Interviewer: What surface does this 68-residue minibinder cover on its target, a peptidase from Chloroflexota?

Designer: Mostly loops, along with a short stretch of helix. The patch mixes glycines, which leave the backbone accessible, with acidic, basic, polar and aromatic side chains. All structures and binding effects here are computed predictions, with nothing measured.

Interviewer: The target sequence is: MNNILLVGGGEFREECLAMDSYLLESLKKKHPRVAIIPTAAANQRPEKAAENGVRYFDSLGANANPILILNRDQAEDETYFSNIHEADLIYLTGGDPKHLLETLYQTPFMATITESVSKGATLAGSSAGAMVLGSRMRFKKWMPAIGLISNTAVLPHHENSIPETVLSENQSELQSGIKLIGIDSATGVFLGDNGVKIAGKGKAIFYSRSTYKIIESAS

The starting binder is: MSEIFEGLESPEDFEKAYKKSVEVLKKELGDKVDLEEFKKRWEKIVEEAYNPYDLAYEVKELFLKFLQ

Folding the sequences together gives this model.
């Protein structure tokens, strides 16, 4: 994994240790700097989301800090960006994917994240944080997303999904060329220049047009 | 049963979902289900949550695990 990690949900918990140990080792730093961005939780408990992420990654040997971008005005104002350019890992928490999209889409903050990734930082998103990185996302209805990952939509919390049902219920999007990535909680899909890797508790399911492929972590 | 977990946003929605979950577990499993453990785990999930959208998935997963 080189640049993007998509997590199905359940972030900052013991079940994620195998996935996140692999993630932290991939950063090739003794004490990686981690930015926890709880934007998706802004209308609920964003400080709790950030505190959980900081405590979790610190316990794994990282140097984690929150970046509290909670609304679009803050995403437009560089005085709120802190030292995000110094982060080795930028982590978008779960929450409300529509709020996350509306806060980040076409903002200087999102542009700074994108630039950091192009310079070698890893961008991780869990649940809503993963959904928003696709080109499309389904939250009550289908809508455009940020488009960092072309022609892709992420379906988080995928443990109990029936692949044939997912195909039939999303046929219009699939036939238009959108690929779906269903990702179980505590499971990560690592996207990079050298391909795709799955790590964590469960599996990922890759849907394309009328077929699917299930991929579990390599043993 | 899938309707139990649709459209949950408010704390009241989750309280209703909890009560319906207990009713189904009693009906389907009777004395075989540990309802005190179900309550303990449900309350922990709700206490640790920071948003209702992920919370709905988590309590549904708990319910399905206990119904199994």
């Amino acid at each position: 994994m080189n640049n993007i990690l998509l997590v199905g949900g359940g972030e900052f918990r013991e079940e994620c240790l195998a996935m996140d140990s692999y993630l932290l080792e991939s950063l090739k730093k003794k004490h990686p700097r981690v930015a926890i961005i709880p934007t998706a939780a802004a209308n609920q408990r964003p400080e709790k989301a950030a505190e959980n992420g900081v405590r979790y990654f610190d316990s794994l040997g990282a140097n984690a800090n929150p970046i509290l971008i909670l609304n679009r005005d803050q995403a437009e104002d560089e005085t709120y960006f802190s030292n995000i350019h110094e982060a080795d890992l930028i982590y978008l928490t779960g929450g409300d994917p529509k709020h996350l999209l509306e806060t980040l889409y076409q903002t200087p903050f999102m542009a700074t994240i994108t630039e950091s990734v192009s310079k070698g930082a890893t961008l991780a998103g869990s649940s809503a944080g993963a959904m928003v990185l696709g080109s499309r996302m389904r939250f009550k209805k289908w809508m455009p997303a940020i488009g960092l990952i072309s022609n892709t939509a992420v379906l988080p919390h995928h443990e109990n999904s029936i692949p044939e049902t997912v195909l039939s219920e999303n046929q219009s999007e699939l036939q238009s060329g959108i690929k779906l990535i269903g990702i179980d909680s505590a499971t990560g899909v690592f996207l990079g220049d050298n391909g795709v890797k799955i790590a964590g508790k469960g599996k990922a399911i890759f849907y394309s047009r009328s077929t699917y492929k299930i991929i579990e972590s390599a043993s | 049963m899938s309707e139990i977990f649709e459209g949950l946003e408010s704390p009241e929605d989750f309280e209703k979902a909890y009560k319906k979950s207990v009713e189904v577990l009693k009906k389907e499993l009777g004395d075989k289900v540990d309802l005190e453990e179900f309550k303990k785990r449900w309350e922990k999930i709700v206490e640790e949550a920071y948003n209702p959208y992920d919370l709905a998935y988590e309590v549904k997963e708990l319910f399905l695990k206990f119904l199994q």

How do they meet?

Designer: The binder mainly uses the end of helix 2, the following loop and helix 3. That loop lies against target Q44 and R45, while helix 3 reaches target R13, F139, H157 and N160. Each mutant is built on the best design so far and compared with it.

Interviewer: Binder E47, in helix 2, makes backbone hydrogen bonds with target R45 and K48. Loop residue Y50 hydrogen-bonds to target E11, pairs backbones with R45, and rests against the target's A41, R45 and A49. Does E47W+Y50I disrupt the binder's association with the target?

Designer: Yes, predicted association is severely disrupted, and no reliable bound arrangement emerges. Isoleucine lacks tyrosine's ring and hydroxyl, and tryptophan adds bulk, so either replacement could be responsible.

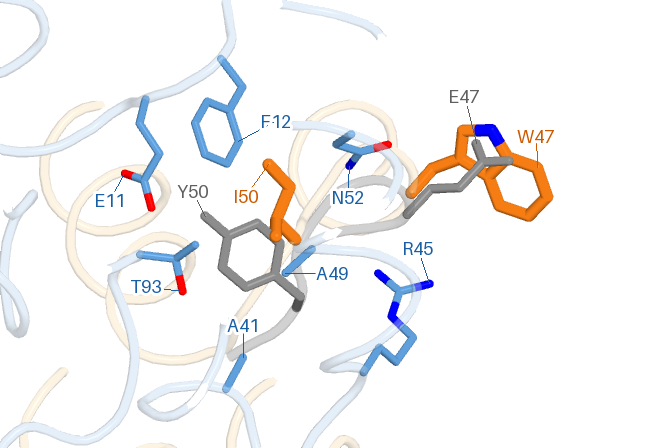
E47W+Y50I near target E11, A41, R45 and A49, with old side chains gray, new ones orange and target residues blue. Throughout, dashed lines are the polar contacts of just the one model drawn; the discussion ignores those that don't recur across predictions.

Interviewer: Binder E58, in helix 3, forms a salt bridge with target R13. Would you expect E58Y to loosen the binder's hold?

Designer: No, the predicted hold is about the same. Tyrosine lies against target G10 and R13, and that packing may make up for the lost charge pair. The design keeps E58.

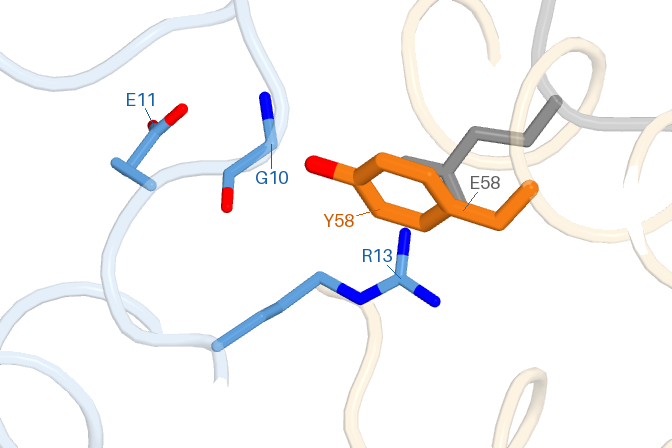
E58Y beside target G10, E11 and R13.

Interviewer: Back to binder Y50, with its hydrogen bond to target E11 and its packing around R45. Say what Y50H alone does to the interaction.

Designer: It greatly loosens the predicted interaction, and the binder cannot be placed with confidence. Histidine is aromatic but shorter and more polar, so it probably cannot both fill tyrosine's space and reach target E11.

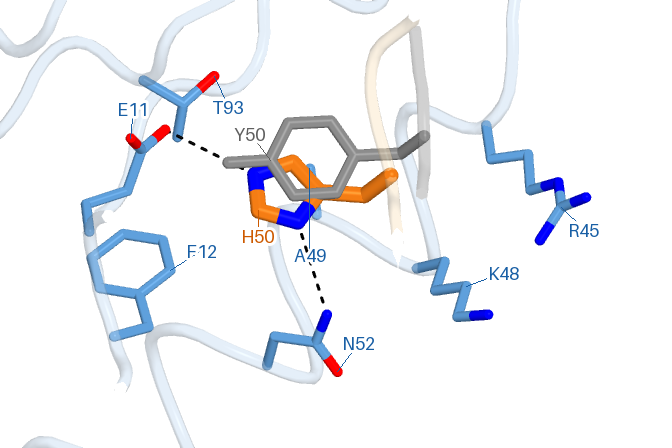
Y50H among target E11, F12, R45, K48 and A49.

Interviewer: Binder Y57, in helix 3, leans on target H157. Predict the effect of Y57L on complex formation.

Designer: Complex formation is predicted to be disfavored. The bound position is too uncertain to show new contacts, but leucine may be a poor substitute for a flat ring against histidine. The starting design remains the best so far.

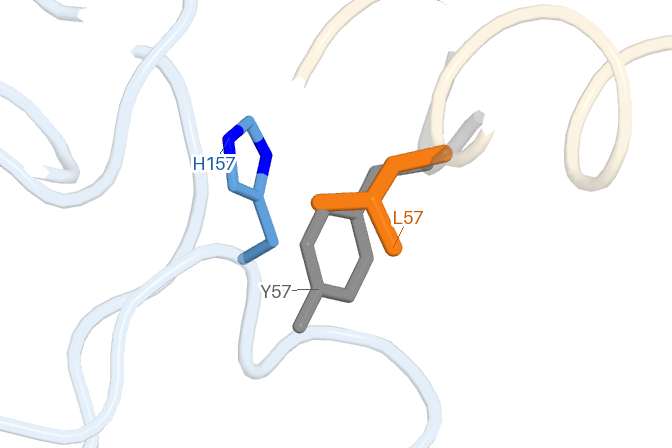
Y57L next to target H157.

Interviewer: Binder K39, in helix 2, has no lasting target contact, while E61, in helix 3, sits near the similarly charged target E159. Does binding survive K39E+E61S intact?

Designer: Yes, and it is predicted to improve. E39 also makes no lasting contact, and S61 only grazes target E159 and N160. Relief of charge repulsion is a plausible reason, though neither replacement is seen alone. Both carry forward.

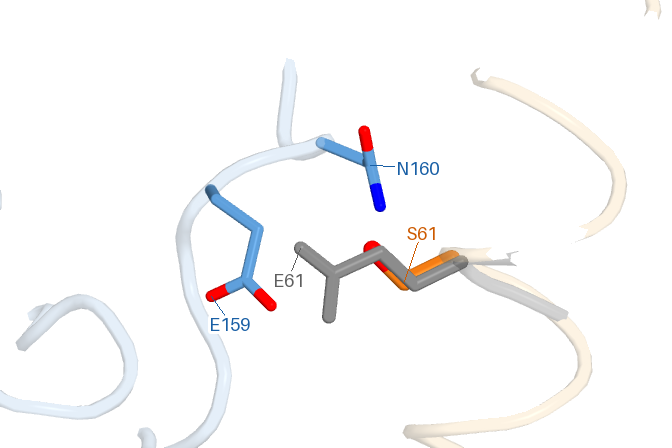
E61S beside target E159 and N160.

Interviewer: In helix 3, binder Y53 rests on target D96 and F139, and binder L64 on target N160. Does Y53F+L64D disrupt association?

Designer: Yes, the prediction is a large disruption. F53 packs against target G95 and F139 but no longer D96, and D64 hardly reaches target N160. The missing hydroxyl, the lost leucine packing or a new acid near target E159 could each contribute.

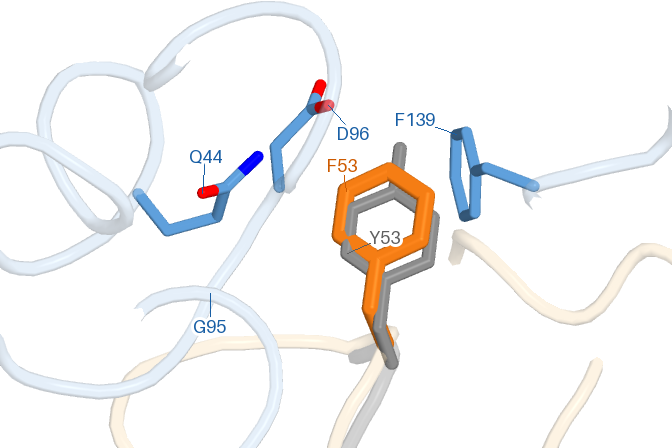
Y53F with target Q44, G95, D96 and F139.

Interviewer: The binder's loop residue A49 makes a backbone hydrogen bond to target R45. Binder D54, in helix 3, hydrogen-bonds to target S127, H157 and the G95 backbone, despite lying near acidic E11. Would you expect A49D+D54Q to loosen the hold?

Designer: Yes, the modelled hold loosens sharply, leaving no dependable picture of the complex. The longer, neutral glutamine may not fit aspartate's hydrogen-bond network, although the added charge in the loop could also be at fault.

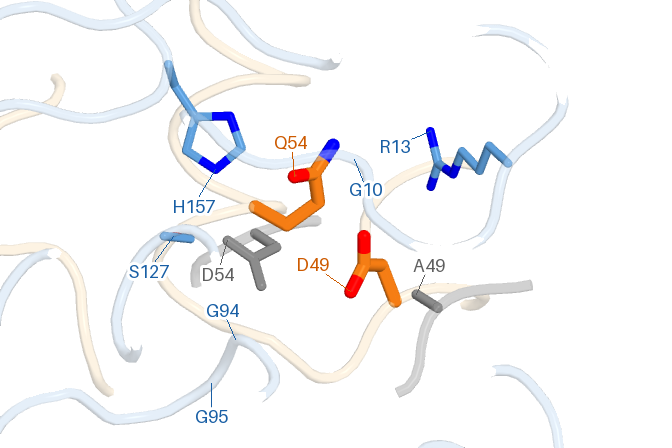
A49D+D54Q with target R13, G95, S127 and H157.

Interviewer: Binder P52 begins helix 3 and sits against target Q44. Say what P52V does to the interaction.

Designer: It tightens the predicted interaction. V52 keeps the packing and adds a backbone hydrogen bond to target Q44, while binder Y53 gains contact with target G95. Unlike proline, valine has a backbone NH to donate, which may explain the gain. V52 carries forward.

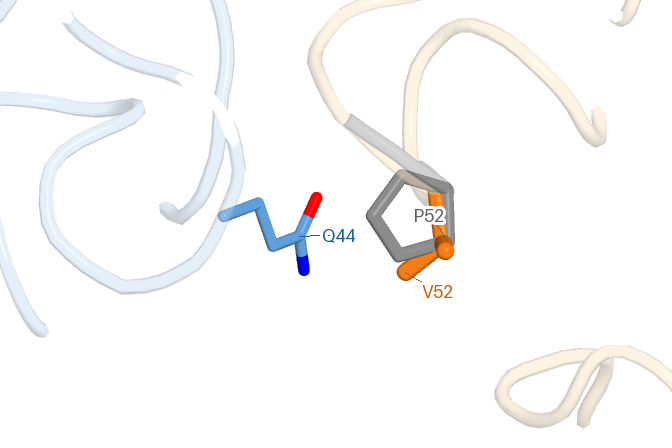
P52V next to target Q44.

Interviewer: Binder E9, in an early loop, forms a salt bridge with target K140. Binder E48, in helix 2, just brushes target K48 and N52. Predict the effect of E9P+E48Y on complex formation.

Designer: It is predicted to be strongly disfavored, with no trustworthy placement of the binder. Proline cannot form the salt bridge and may distort the loop, but the bulky tyrosine's share cannot be separated out.

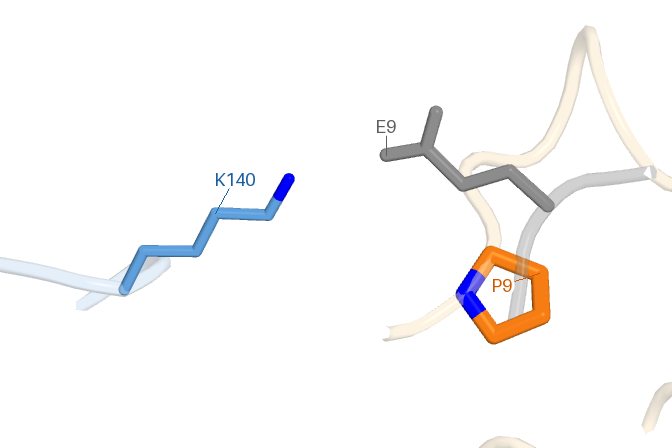
E9P near target K140.

Interviewer: E58D shortens the binder acid that pairs with target R13. Does binding survive intact?

Designer: Yes, predicted binding is essentially intact. D58 still bridges to target R13, suggesting that either acid can reach. Elsewhere, binder Y53 trades packing against target G95 and D96 for M131. The best design so far keeps E58.

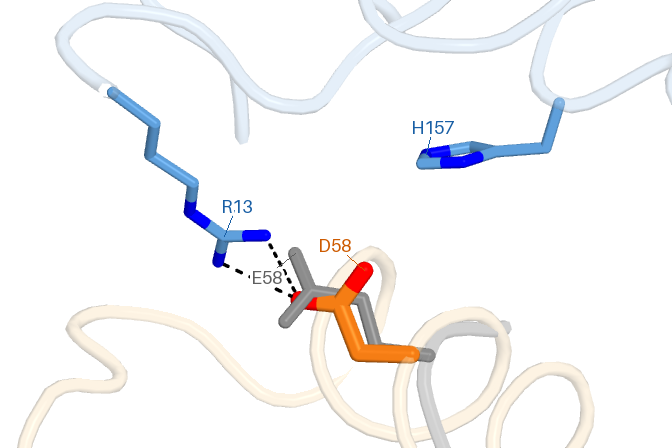
E58D with target R13 and H157.

Interviewer: The binder's loop residue N51 lies against target G95. Does N51D disrupt association?

Designer: Yes, association is predicted to suffer, so N51 stays. D51 still lies against target G95, so the contacts don't explain the loss. One possibility is that a charge is costly to shield from water there.

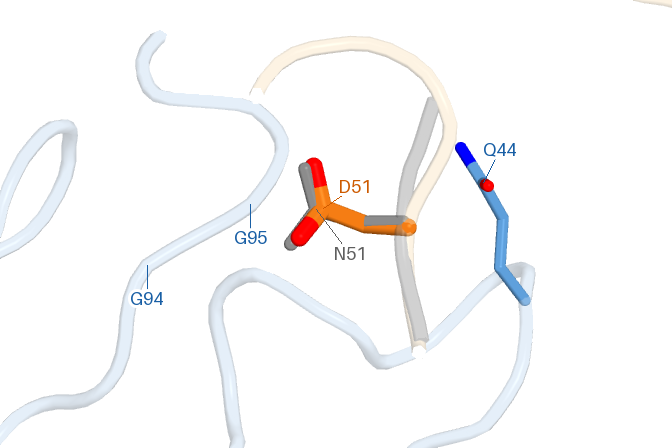
N51D beside target Q44, G94 and G95.

Interviewer: Binder Y50 now packs against target R45, K48 and A49, still bonding to E11 and the R45 backbone. Would you expect Y50E to loosen the hold?

Designer: Yes, the computed hold loosens. E50 keeps the backbone bond, touches target K48 and A49, and hydrogen-bonds to target N52. However, it loses the R45 packing and sets a negative charge beside target E11 in place of a hydrogen bond, which likely outweighs the new contact.

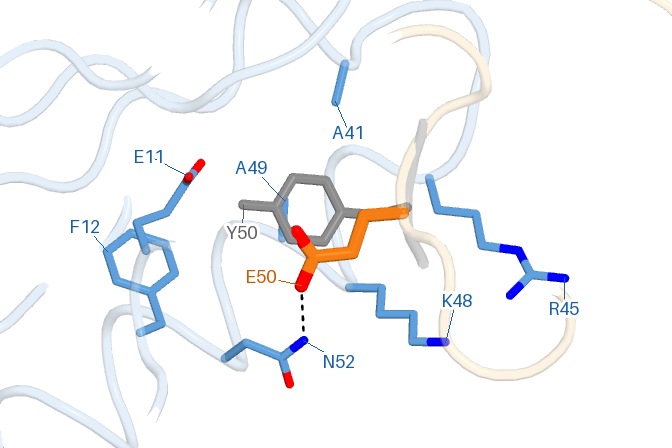
Y50E among target E11, R45, K48, A49 and N52.

Interviewer: Y50R+Y57S replaces both that tyrosine and the one resting on target H157. Say what it does to the interaction.

Designer: It loosens the predicted interaction drastically, and no bound arrangement is convincing. Arginine could in principle pair with target E11, but losing both rings probably costs too much packing. Each position also suffers when changed alone to other residues.

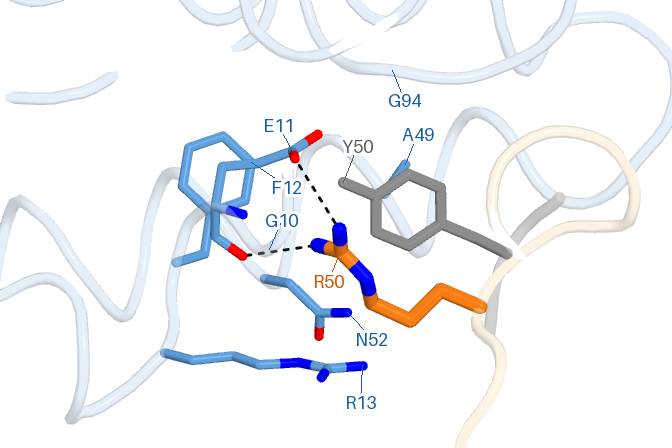
Y50R near target E11, F12, R13 and N52.

Interviewer: Binder I45, in helix 2, has no persistent contact with the target. Predict the effect of I45L on complex formation.

Designer: Complex formation is predicted to be favored. L45 has no persistent contact either, so the interface offers no explanation. Leucine generally suits helices better than beta-branched isoleucine and might steady the binder's fold. L45 carries forward.

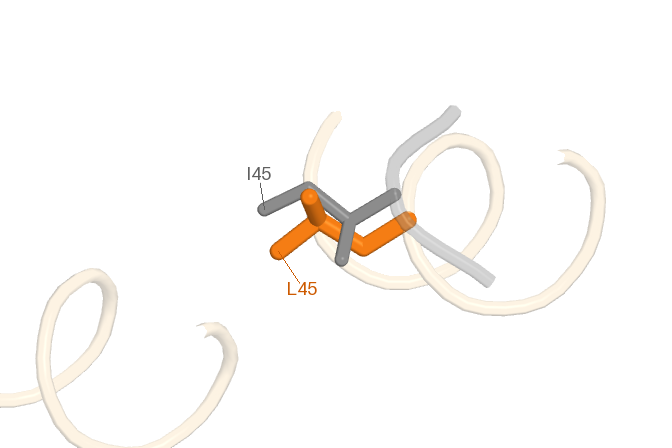
I45L, with no target residue close enough to be drawn.

Interviewer: Binder E47 now makes its backbone hydrogen bond to target K48. Does binding survive E47Q intact?

Designer: Yes, predicted binding is about the same. Q47 keeps that bond, which presumably has no need of a charged side chain. The design retains E47.

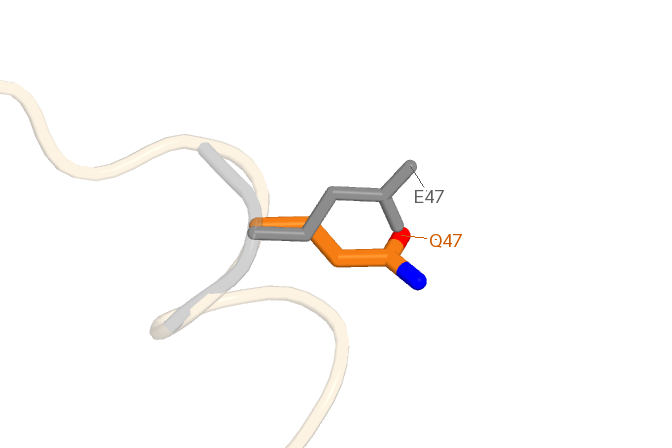
E47Q, with no target residue near enough to appear.

Interviewer: Binder E48 lightly touches target K48 and N52, and binder Y53 covers target G95, D96 and F139. Does E48K+Y53E disrupt association?

Designer: No, predicted association is largely unaffected. The new lysine makes the same faint contacts. E53 keeps tyrosine's packing partners and hydrogen-bonds to target Q44, while binder A49 gains a backbone bond to target K48. Those gains may offset placing an acid near target D96. Neither replacement is kept.

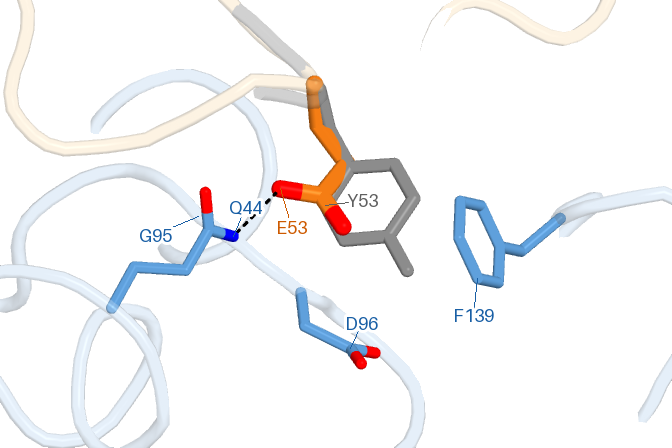
Y53E with target Q44, G95, D96 and F139.

Interviewer: E58M puts a neutral, flexible side chain where the binder pairs with target R13. Would you expect it to loosen the hold?

Designer: Yes, it is predicted to loosen. M58 only skims target G10. A salt bridge appears between binder E48 and target R13, and a hydrogen bond between binder S61 and target E159, but they apparently don't compensate. Glutamate, aspartate and tyrosine all engage R13 from position 58, which may be what methionine misses.

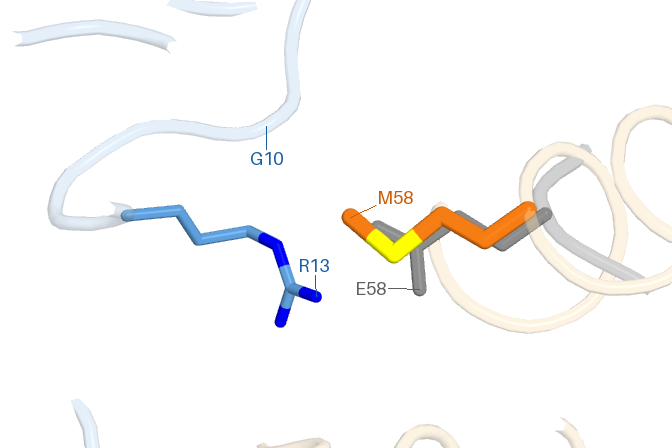
E58M beside target G10 and R13.

Interviewer: Which design comes out best overall?

Designer: The one carrying K39E+I45L+P52V+E61S. It is predicted to bind far better than the start, with a confidently modelled interface. Its sequence is: MSEIFEGLESPEDFEKAYKKSVEVLKKELGDKVDLEEFEKRWEKLVEEAYNVYDLAYEVKSLFLKFLQ

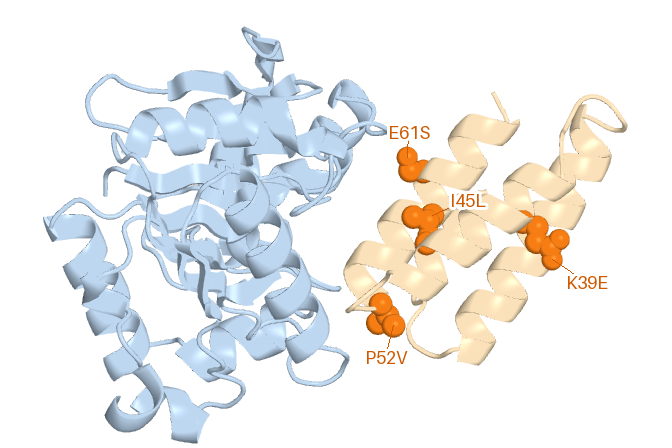
The whole final complex, with the target pale blue, the binder pale orange and side chains that differ from the start as orange spheres.

Interviewer: What does this target want from a binder?

Designer: The predictions favor an interface carried by binder positions 50 to 58. They prefer tyrosine at 50, bonding to target E11 while packing around R45, and neutral asparagine over aspartate at 51. Valine at 52 offers a backbone bond to target Q44, and tyrosine at 57 lays a ring against target H157. Position 58 does best engaging target R13, through an acid or a tyrosine ring.

D54, bonding to target S127 and H157, E9, pairing with target K140, and L64, against target N160, look worth keeping, though the evidence comes only from paired replacements. Serine at 61, near target E159, is favored together with E39, and so is leucine at 45, away from the interface. Position 47 tolerates glutamine, and 53 tolerates glutamate alongside E48K.

The predictions argue against giving up the tyrosines at 50 and 57, and against proline at 52, methionine at 58, and acids at 50, 51 and probably 61.